Nanobody variants against a Bacteroidales winged helix-turn-helix protein

The target was a winged helix-turn-helix domain-containing protein from Bacteroidales, possibly just one domain of it.

Target sequence: MKALTIAENAGRIWRVLEETYTITSTQMMKRLELDDVAMFAAIGWLAREKKIFCCENRGECYISNKRPLDFFSFG

Starting nanobody, numbered sequentially: EVQLVESGGGVVQPGGSLRLSCVASRIDYTLDNVAWYRQTPGNQRDWLATIVNEHFTQYADSVKGRFTVSRDNAKNTVYLQMNSLRPEDTALYYCRDNIYPYWGQGTLVTVSS

The two are predicted to dock like this:
């Protein structure tokens, strides 16, 4: 996968997060029609730039652009 | 081509409560990550609350502690419980699917004496 493709996918993810704030990786893959390799490469790009926050809870990966996320709102 | 449908709006006194409902127009479409917004004339839609899934919810500071978003999976319905309503909560309330960005038509809430 080329670095430009990773950066383009990171931009797509970022624009979704500006609208949704918090979404799971599975939900994001559905919305953007990305496979898991493309999705997590782009998440890594955004995380390296400190633009997103990630956590895992109950086998779900949660992605958000709000700092700090209230991950303790899990019900 | 799914539409969301809000219901439960109406007129209520300050301090009162209402519960809004959000459903999909097609029975084969399962609601998942759903957000609530409201809009007053001449203004942008304000985000209020999101249910990301059955385990995670988020709220805007302006409604935290007064509004609760929830989901009944058996009925495929997302709710917004609004308590301690104030005149400034008067608005058109919308739900939105965050996976496929479908909007509803809105349901009007009026809080007045």
């Amino acid at each position: 996968m080329k670095a430009l493709t990773i950066a383009e996918n990171a931009g797509r993810i970022w624009r979704v997060l500006e609208e949704t704030y918090t979404i799971t990786s599975t939900q994001m893959m559905k919305r953007l029609e990305l496979d898991d390799v493309a999705m997590f490469a782009a998440i890594g790009w955004l995380a390296r730039e400190k633009k997103i926050f990630c956590c895992e809870n109950r086998g779900e990966c949660y992605i958000s652009n709000k700092r700090p996320l209230d991950f303790f709102s899990f019900g | 081509e799914v539409q969301l449908v809000e219901s439960g709006g109406g007129v209520v006194q300050p301090g009162g409560s209402l519960r809004l409902s959000c459903v999909a127009s097609r029975i084969d479409y399962t609601l998942d990550n759903v957000a609530w917004y409201r809009q007053t004339p001449g203004n942008q839609r304000d985000w209020l609350a999101t249910i990301v899934n059955e385990h995670f919810t988020q709220y805007a500071d302006s409604v935290k502690g007064r509004f609760t978003v929830s989901r009944d999976n058996a009925k495929n319905t997302v709710y917004l419980q609004m308590n301690s309503l104030r005149p400034e909560d008067t608005a058109l309330y919308y739900c939105r699917d965050n996976i496929y960005p479908y909007w509803g038509q809105g349901t009007l809430v009026t809080v007045s004496s």

All structures and binding outcomes were computed, and none was tested experimentally.

The first trial made N53K+N98T+I99H. Binder Asn53 had hydrogen-bonded to target Tyr62, Asn98 had met target Thr20 and Arg31, and Ile99 had rested against target Gln27. The short version: likely much worse binding. No reliable complex emerged, so contacts could not explain the loss. The starting nanobody remained the working design.

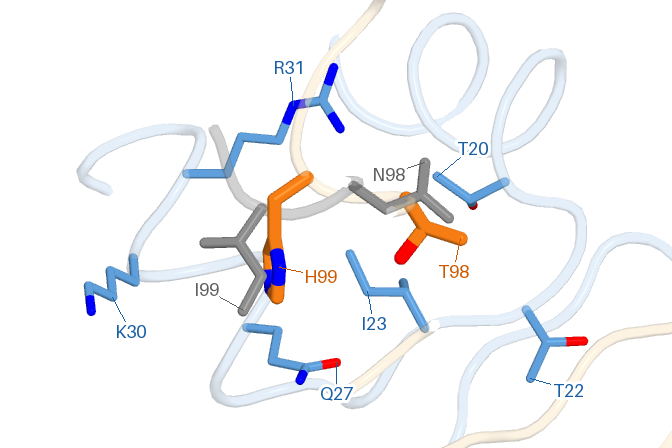
N98T+I99H near target Thr20, Gln27 and Arg31, with old side chains gray, new ones orange and target residues blue. In every panel, a dashed line is a polar contact in that particular model; the text counts only contacts that most of the models share.

Next came N53Q+H55Y+T57N+Y100F. Binder Asn53 had bonded to target Tyr62 and His55 to target Arg58 and Gly75, while Thr57 and Tyr100 only grazed the target. The swaps produced looser predicted binding and were dropped. Gln53 kept its bond and Phe100 lay against target Lys30 and Arg31, but Tyr55 leaned on target Arg58 without histidine's hydrogen bonds, a possible cost.

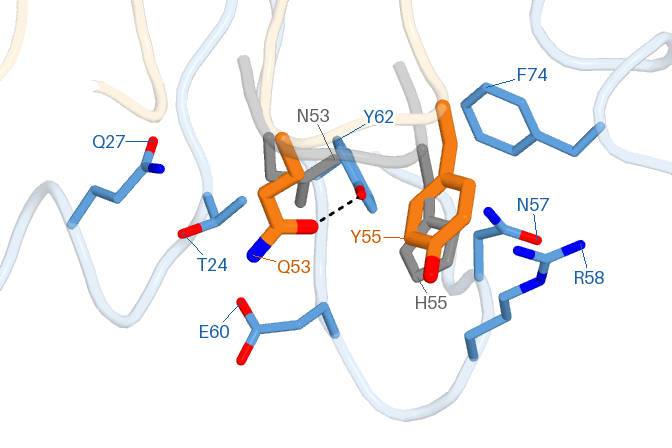
H55Y+N53Q near target Arg58 and Tyr62.

In D32T+V52W+N53L+T57Q, the outgoing Asp32 had bonded to target Gln27, Val52 had touched target Thr22, Gln27 and Tyr62, Asn53 had bonded to that tyrosine, and Thr57 had brushed target Ser73. Following these swaps, the binder was expected to bind far less tightly. Its placement was uncertain; tryptophan may have been too bulky for valine's spot.

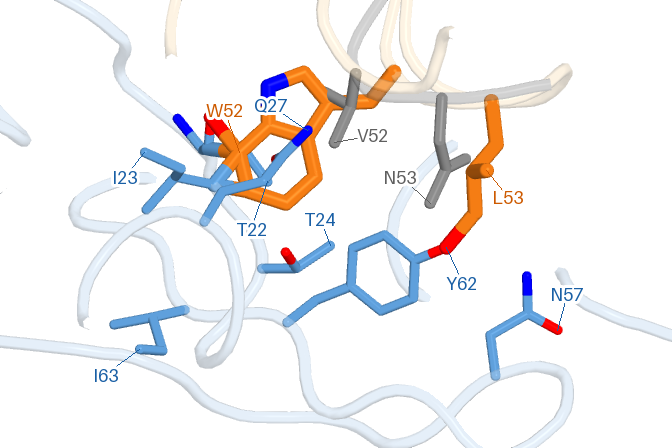
V52W+N53L near target Thr22, Gln27 and Tyr62.

D32T+H55Y+N98G replaced the binder's aspartate at target Gln27, its histidine at target Arg58 and Gly75, and its asparagine at target Thr20 and Arg31. This variant outperformed the working design in predicted binding and took its place. Thr32 bonded to target Gln27 through both side chain and backbone, Tyr55 bonded to target Asn57 while resting on target Arg58, and Gly98 kept the backbone bond to target Arg31. Binder Thr50 also gained a bond to the target's Thr20 backbone. Glycine may have let the CDR3 loop settle closer, though no swap was isolated.

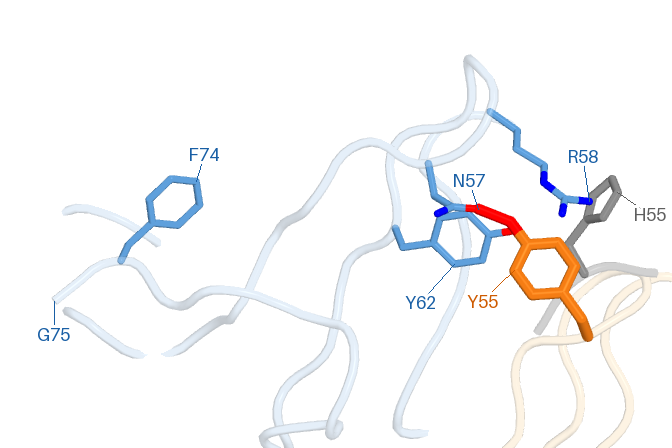
H55Y near target Asn57 and Arg58.

The following trial was V52T+Y55H+F56Y+I99L. Binder Val52 and Phe56 had shared target Thr22 and Tyr62, with Phe56 also reaching target Pro68 and Phe71. Tyr55 had met target Asn57 and Arg58, and Ile99 target Gln27 and Lys30. Computationally, the variant bound very unfavorably compared with the working design. It had no dependable pose, perhaps because the hydroxyls added at 52 and 56 were costly to bury.

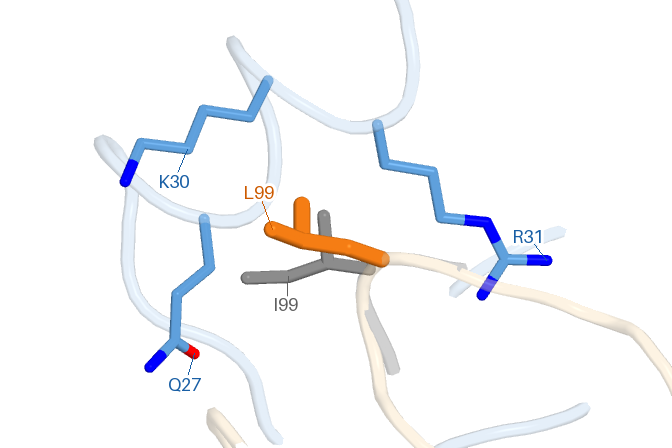
I99L laid onto the earlier design's pose, near target Gln27, Lys30 and Arg31.

Y55M+G98K+P101L changed the binder's tyrosine at target Asn57 and Arg58, along with the glycine and proline beside target Arg31. With these in place, predicted binding was much weaker. The complex was unresolved, but lysine may have been repelled by target Lys30 and Arg31.

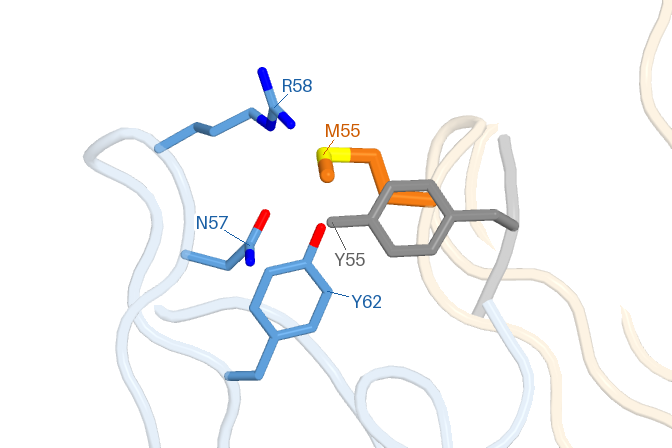
Y55M near target Asn57 and Arg58.

Then came T50Q+N53K+Q58M+P101E. Binder Thr50 had bonded to the target's Thr20 backbone, Asn53 to target Gln27 and Tyr62, and Gln58 to target Thr22, while Pro101 lay against target Arg31. In short, binding was likely better, and this became the working design. The longer Gln50 bonded to the backbone of both target Thr20 and Thr22. Lys53 lay along target Thr24 and Tyr62 and formed a salt bridge with target Glu60. Met58 nestled against target Lys66 and Phe71, while Glu101 made only glancing contact. Binder Arg96 traded its salt bridge with target Glu19 for a backbone bond, Gly98 bonded to target Thr20, and Tyr55 lost its bond to target Asn57. Backbone bonding, charge pairing and nonpolar contact could all have helped. Since N53K had also appeared in the first trial, it did not guarantee a gain.

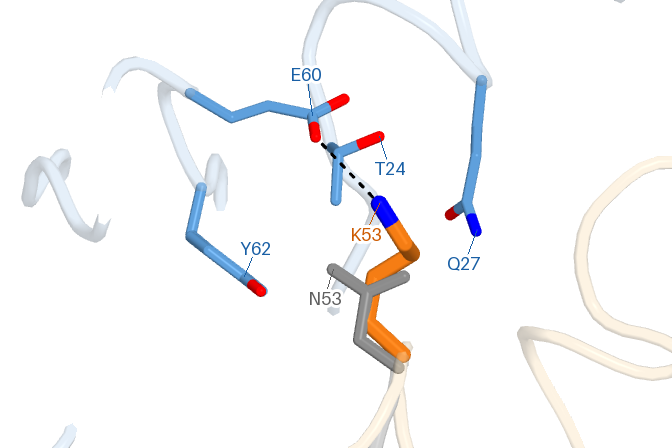
N53K near target Thr24, Glu60 and Tyr62.

Y29F+Y55N+T57K+Y100R followed. Binder Tyr29 had no lasting contact and Thr57 had grazed target Phe71, whereas Tyr55 had lain against target Arg58 and Phe74, and Tyr100 against target Lys30 and Arg31. The set gave much looser modeled binding than the working design. Asn55 touched target Phe74 and Gly75 but left target Arg58, and Arg100 lost steady contact, plausibly through repulsion from the positive patch.

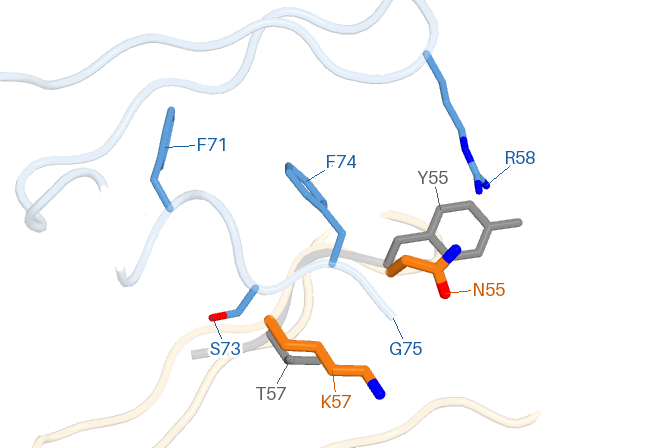
Y55N+T57K near target Arg58, Phe71 and Phe74.

In N33Q+Y55N+G98S+I99L, the old Asn33 had bonded to target Thr22 and Gln27, Tyr55 had covered target Arg58 and Phe74, Gly98 had bonded to target Thr20, and Ile99 had met target Gln27 and Arg31. After the swaps, the binder was predicted to hold far less tightly. No trustworthy pose was found; glutamine's extra length may have misaligned the bonds at 33.

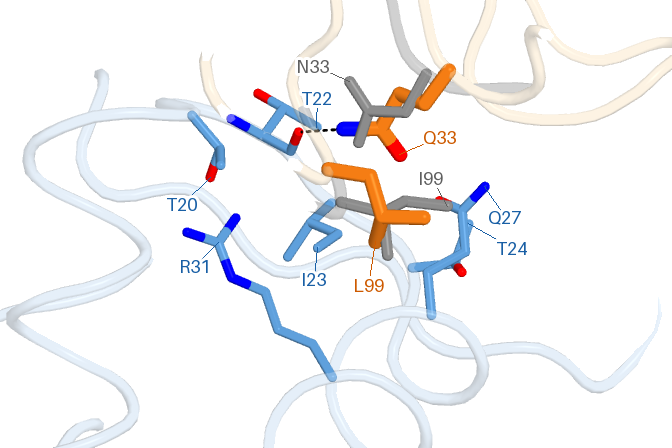
N33Q+I99L near target Thr22, Gln27 and Arg31.

K53G+F56V+T57N+G98L changed the binder's lysine paired with target Glu60, its phenylalanine among target Tyr62, Phe71 and Phe72, its threonine skimming target Phe71 and its glycine at target Thr20. The variant fell far short of the working design in predicted binding. Its placement was unclear, but losing a salt bridge and an aromatic ring together could explain the drop.

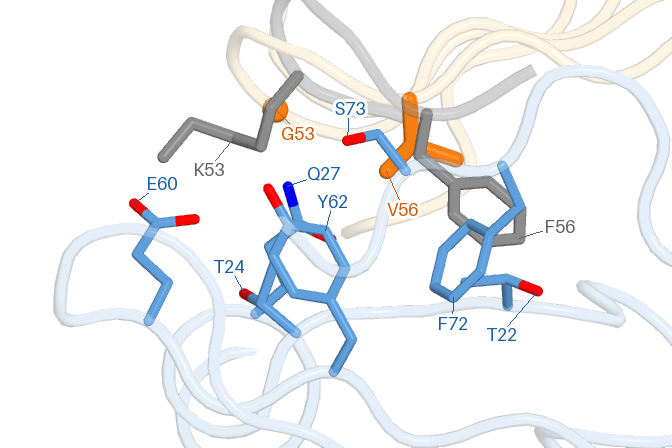
F56V+K53G near target Glu60, Tyr62 and Phe72.

R96D+G98R+I99F+Y100R altered CDR3, where Arg96 had bonded to target Glu19 and Thr20, Gly98 to target Thr20, and Ile99 and Tyr100 had lined target Gln27, Lys30 and Arg31. In the calculations it bound far less favorably, with no settled pose. The new charges looked mismatched, putting aspartate by target Glu19 and arginines near target Arg31.

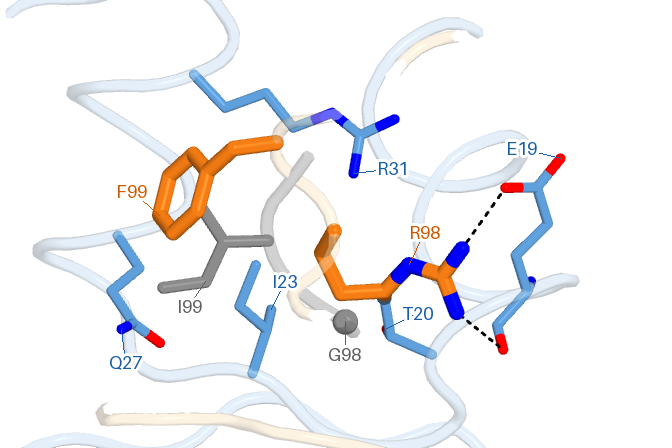
G98R+I99F near target Thr20, Gln27 and Arg31.

Y55S+R96S+I99A+Y100R exchanged the binder residues meeting target Arg58, Glu19, Gln27 and Lys30, respectively. With these swaps, expected binding was much weaker. The geometry was uncertain, though serine and alanine presumably left gaps where larger side chains had been.

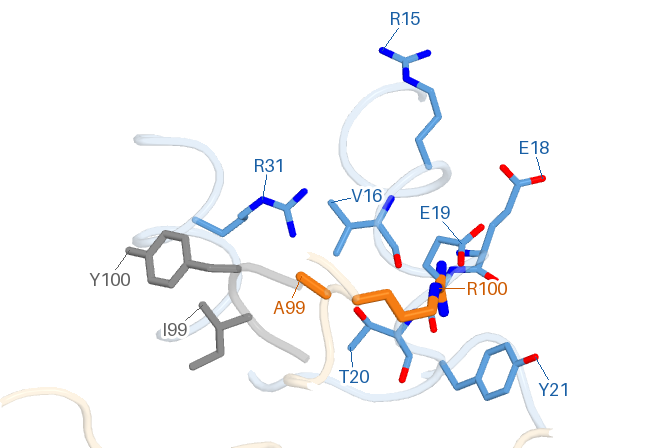
Y100R+I99A laid onto the earlier design's pose, near target Glu19, Thr20 and Arg31.

Q50T+R96L+I99L+Y100W replaced binder Gln50 and Arg96, which had bonded along target Glu19, Thr20 and Thr22, and Ile99 and Tyr100, which had flanked target Arg31. The upshot was likely much worse binding. No convincing complex formed, but threonine had less reach than glutamine, and leucine could not supply arginine's hydrogen bonds.

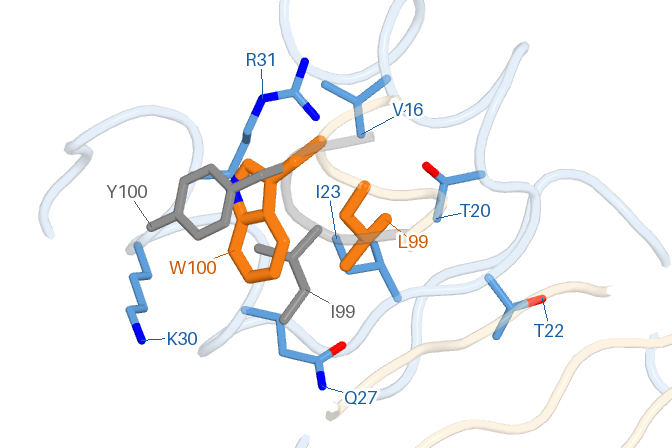
I99L+Y100W laid onto the earlier design's pose, near target Gln27, Lys30 and Arg31.

Y55L+G98T+I99H changed the binder's contacts with target Arg58 and Phe74, Thr20, and Gln27 and Arg31, in that order. It produced far looser predicted binding than the working design, and no usable pose. It shared Thr98 and His99 with the first trial, suggesting that this pair suited the loop poorly.

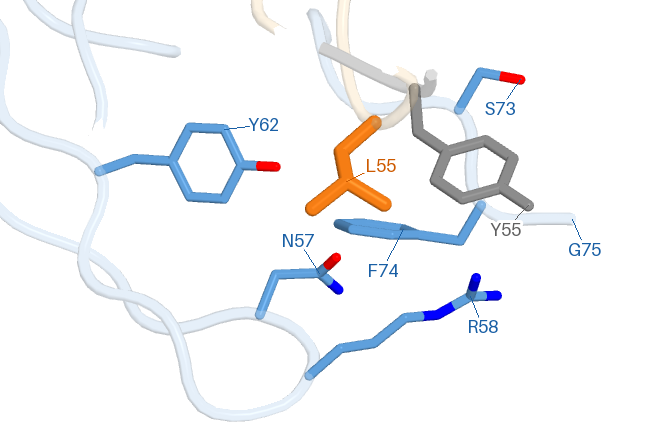
Y55L laid onto the earlier design's pose, near target Arg58 and Phe74.

In R96F+G98S+I99D, the outgoing Arg96 and Gly98 had both bonded to target Thr20, and Ile99 had rested on target Gln27. Following the swaps, the binder was expected to bind much less tightly. The pose was indeterminate; losing arginine's bonds and isoleucine's nonpolar surface may have outweighed any attraction between Asp99 and target Arg31.

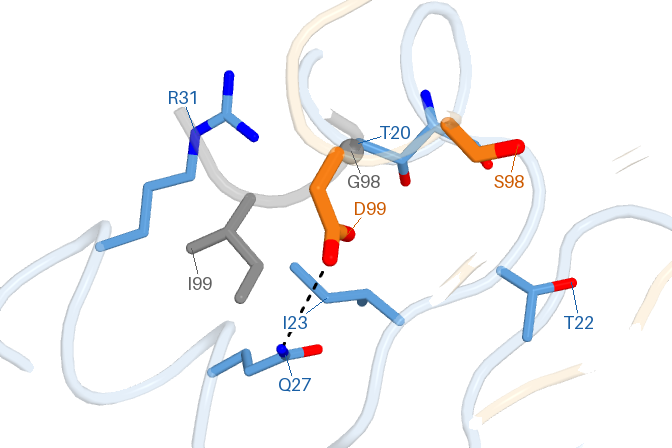
I99D+G98S near target Thr20, Gln27 and Arg31.

T32D+N33T+V52W+E101K came next. Binder Thr32 and Asn33 had bonded to target Gln27, Val52 had sat against target Thr22 and Tyr62, and Glu101 had skimmed target Glu19, Thr20 and Arg31. This variant greatly underperformed the working design in modeled binding. As in the earlier Trp52 variant, no reliable pose emerged, again hinting at crowding.

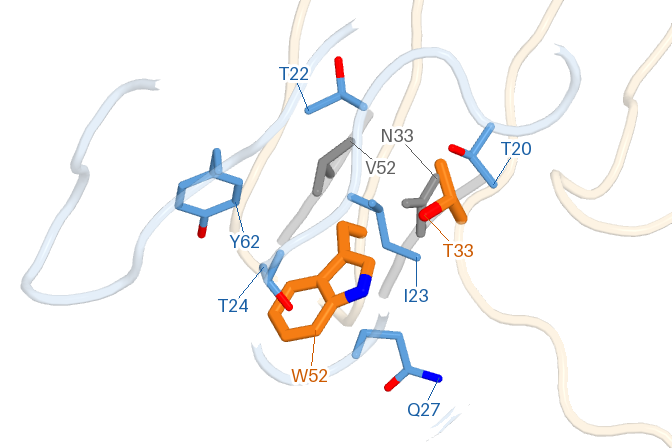
V52W+N33T near target Thr22, Gln27 and Tyr62.

Q50D+R96N+G98V+Y100W replaced binder Gln50, Arg96 and Gly98, which had converged on target Thr20, and Tyr100 at target Lys30 and Arg31. Computationally, it bound far worse than the working design. Its pose was doubtful, but the shorter residues at 50 and 96 may have failed to reach their partners.

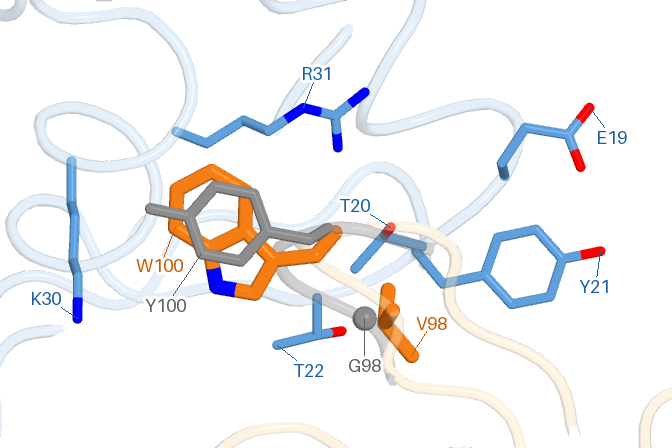
Y100W+G98V laid onto the earlier design's pose, near target Thr20, Lys30 and Arg31.

F56P+M58W+Y100H changed binder Phe56 and Met58, which had shared target Phe71, and Tyr100, which had lain on target Lys30 and Arg31. With these in place, predicted binding was much weaker. The complex could not be placed reliably; proline removed the aromatic ring and may have distorted CDR2.

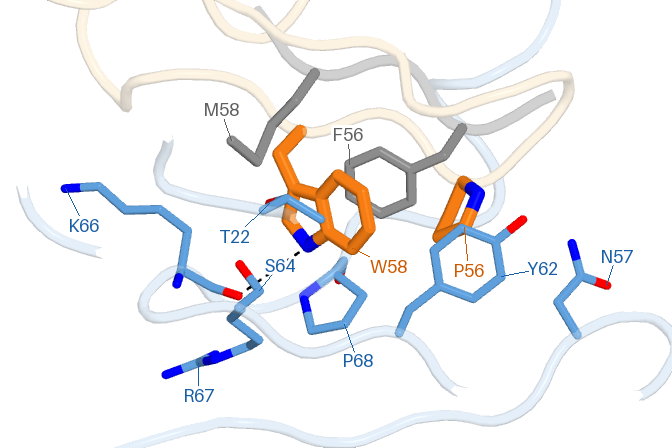
M58W+F56P near target Tyr62, Lys66 and Pro68.

The best design overall carried D32T+H55Y+N98G and T50Q+N53K+Q58M+P101E. It was predicted to bind far better than the start, with a confidently modeled interface.

Final sequence: EVQLVESGGGVVQPGGSLRLSCVASRIDYTLTNVAWYRQTPGNQRDWLAQIVKEYFTMYADSVKGRFTVSRDNAKNTVYLQMNSLRPEDTALYYCRDGIYEYWGQGTLVTVSS

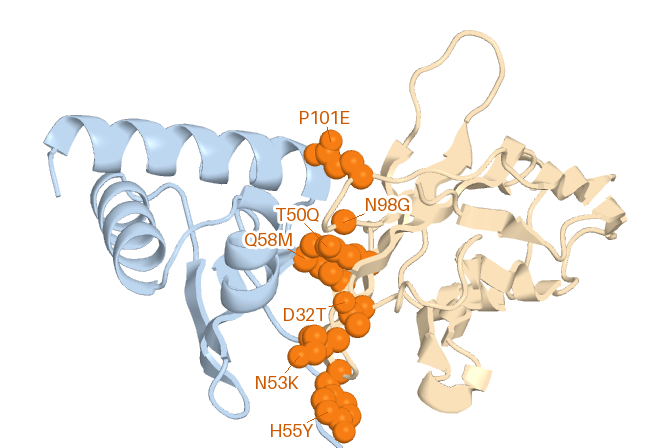
The whole final complex, with the target pale blue, the binder pale orange and side chains differing from the start as orange spheres.

Because swaps always came in groups, preferences at single positions remained inferences. The predictions favored hydrogen bonding along target Glu19 to Thr22, supplied by binder Asn33, Tyr37, Gln50, Arg96 and Gly98, with Trp47 against target Tyr21 and small polar residues at 32 and 33 holding target Gln27. In CDR2 they favored a compact valine at 52, lysine at 53 reaching target Glu60, tyrosine at 55 against target Arg58, and nonpolar Phe56 and Met58 on the patch around target Phe71. In CDR3 they favored glycine at 98, isoleucine at 99 and tyrosine at 100 along target Lys30 and Arg31. They argued against bulk at 52, new positive charge near target Arg31, and replacing binder Phe56, Arg96, Gly98 or Ile99, even with something as similar as leucine for isoleucine.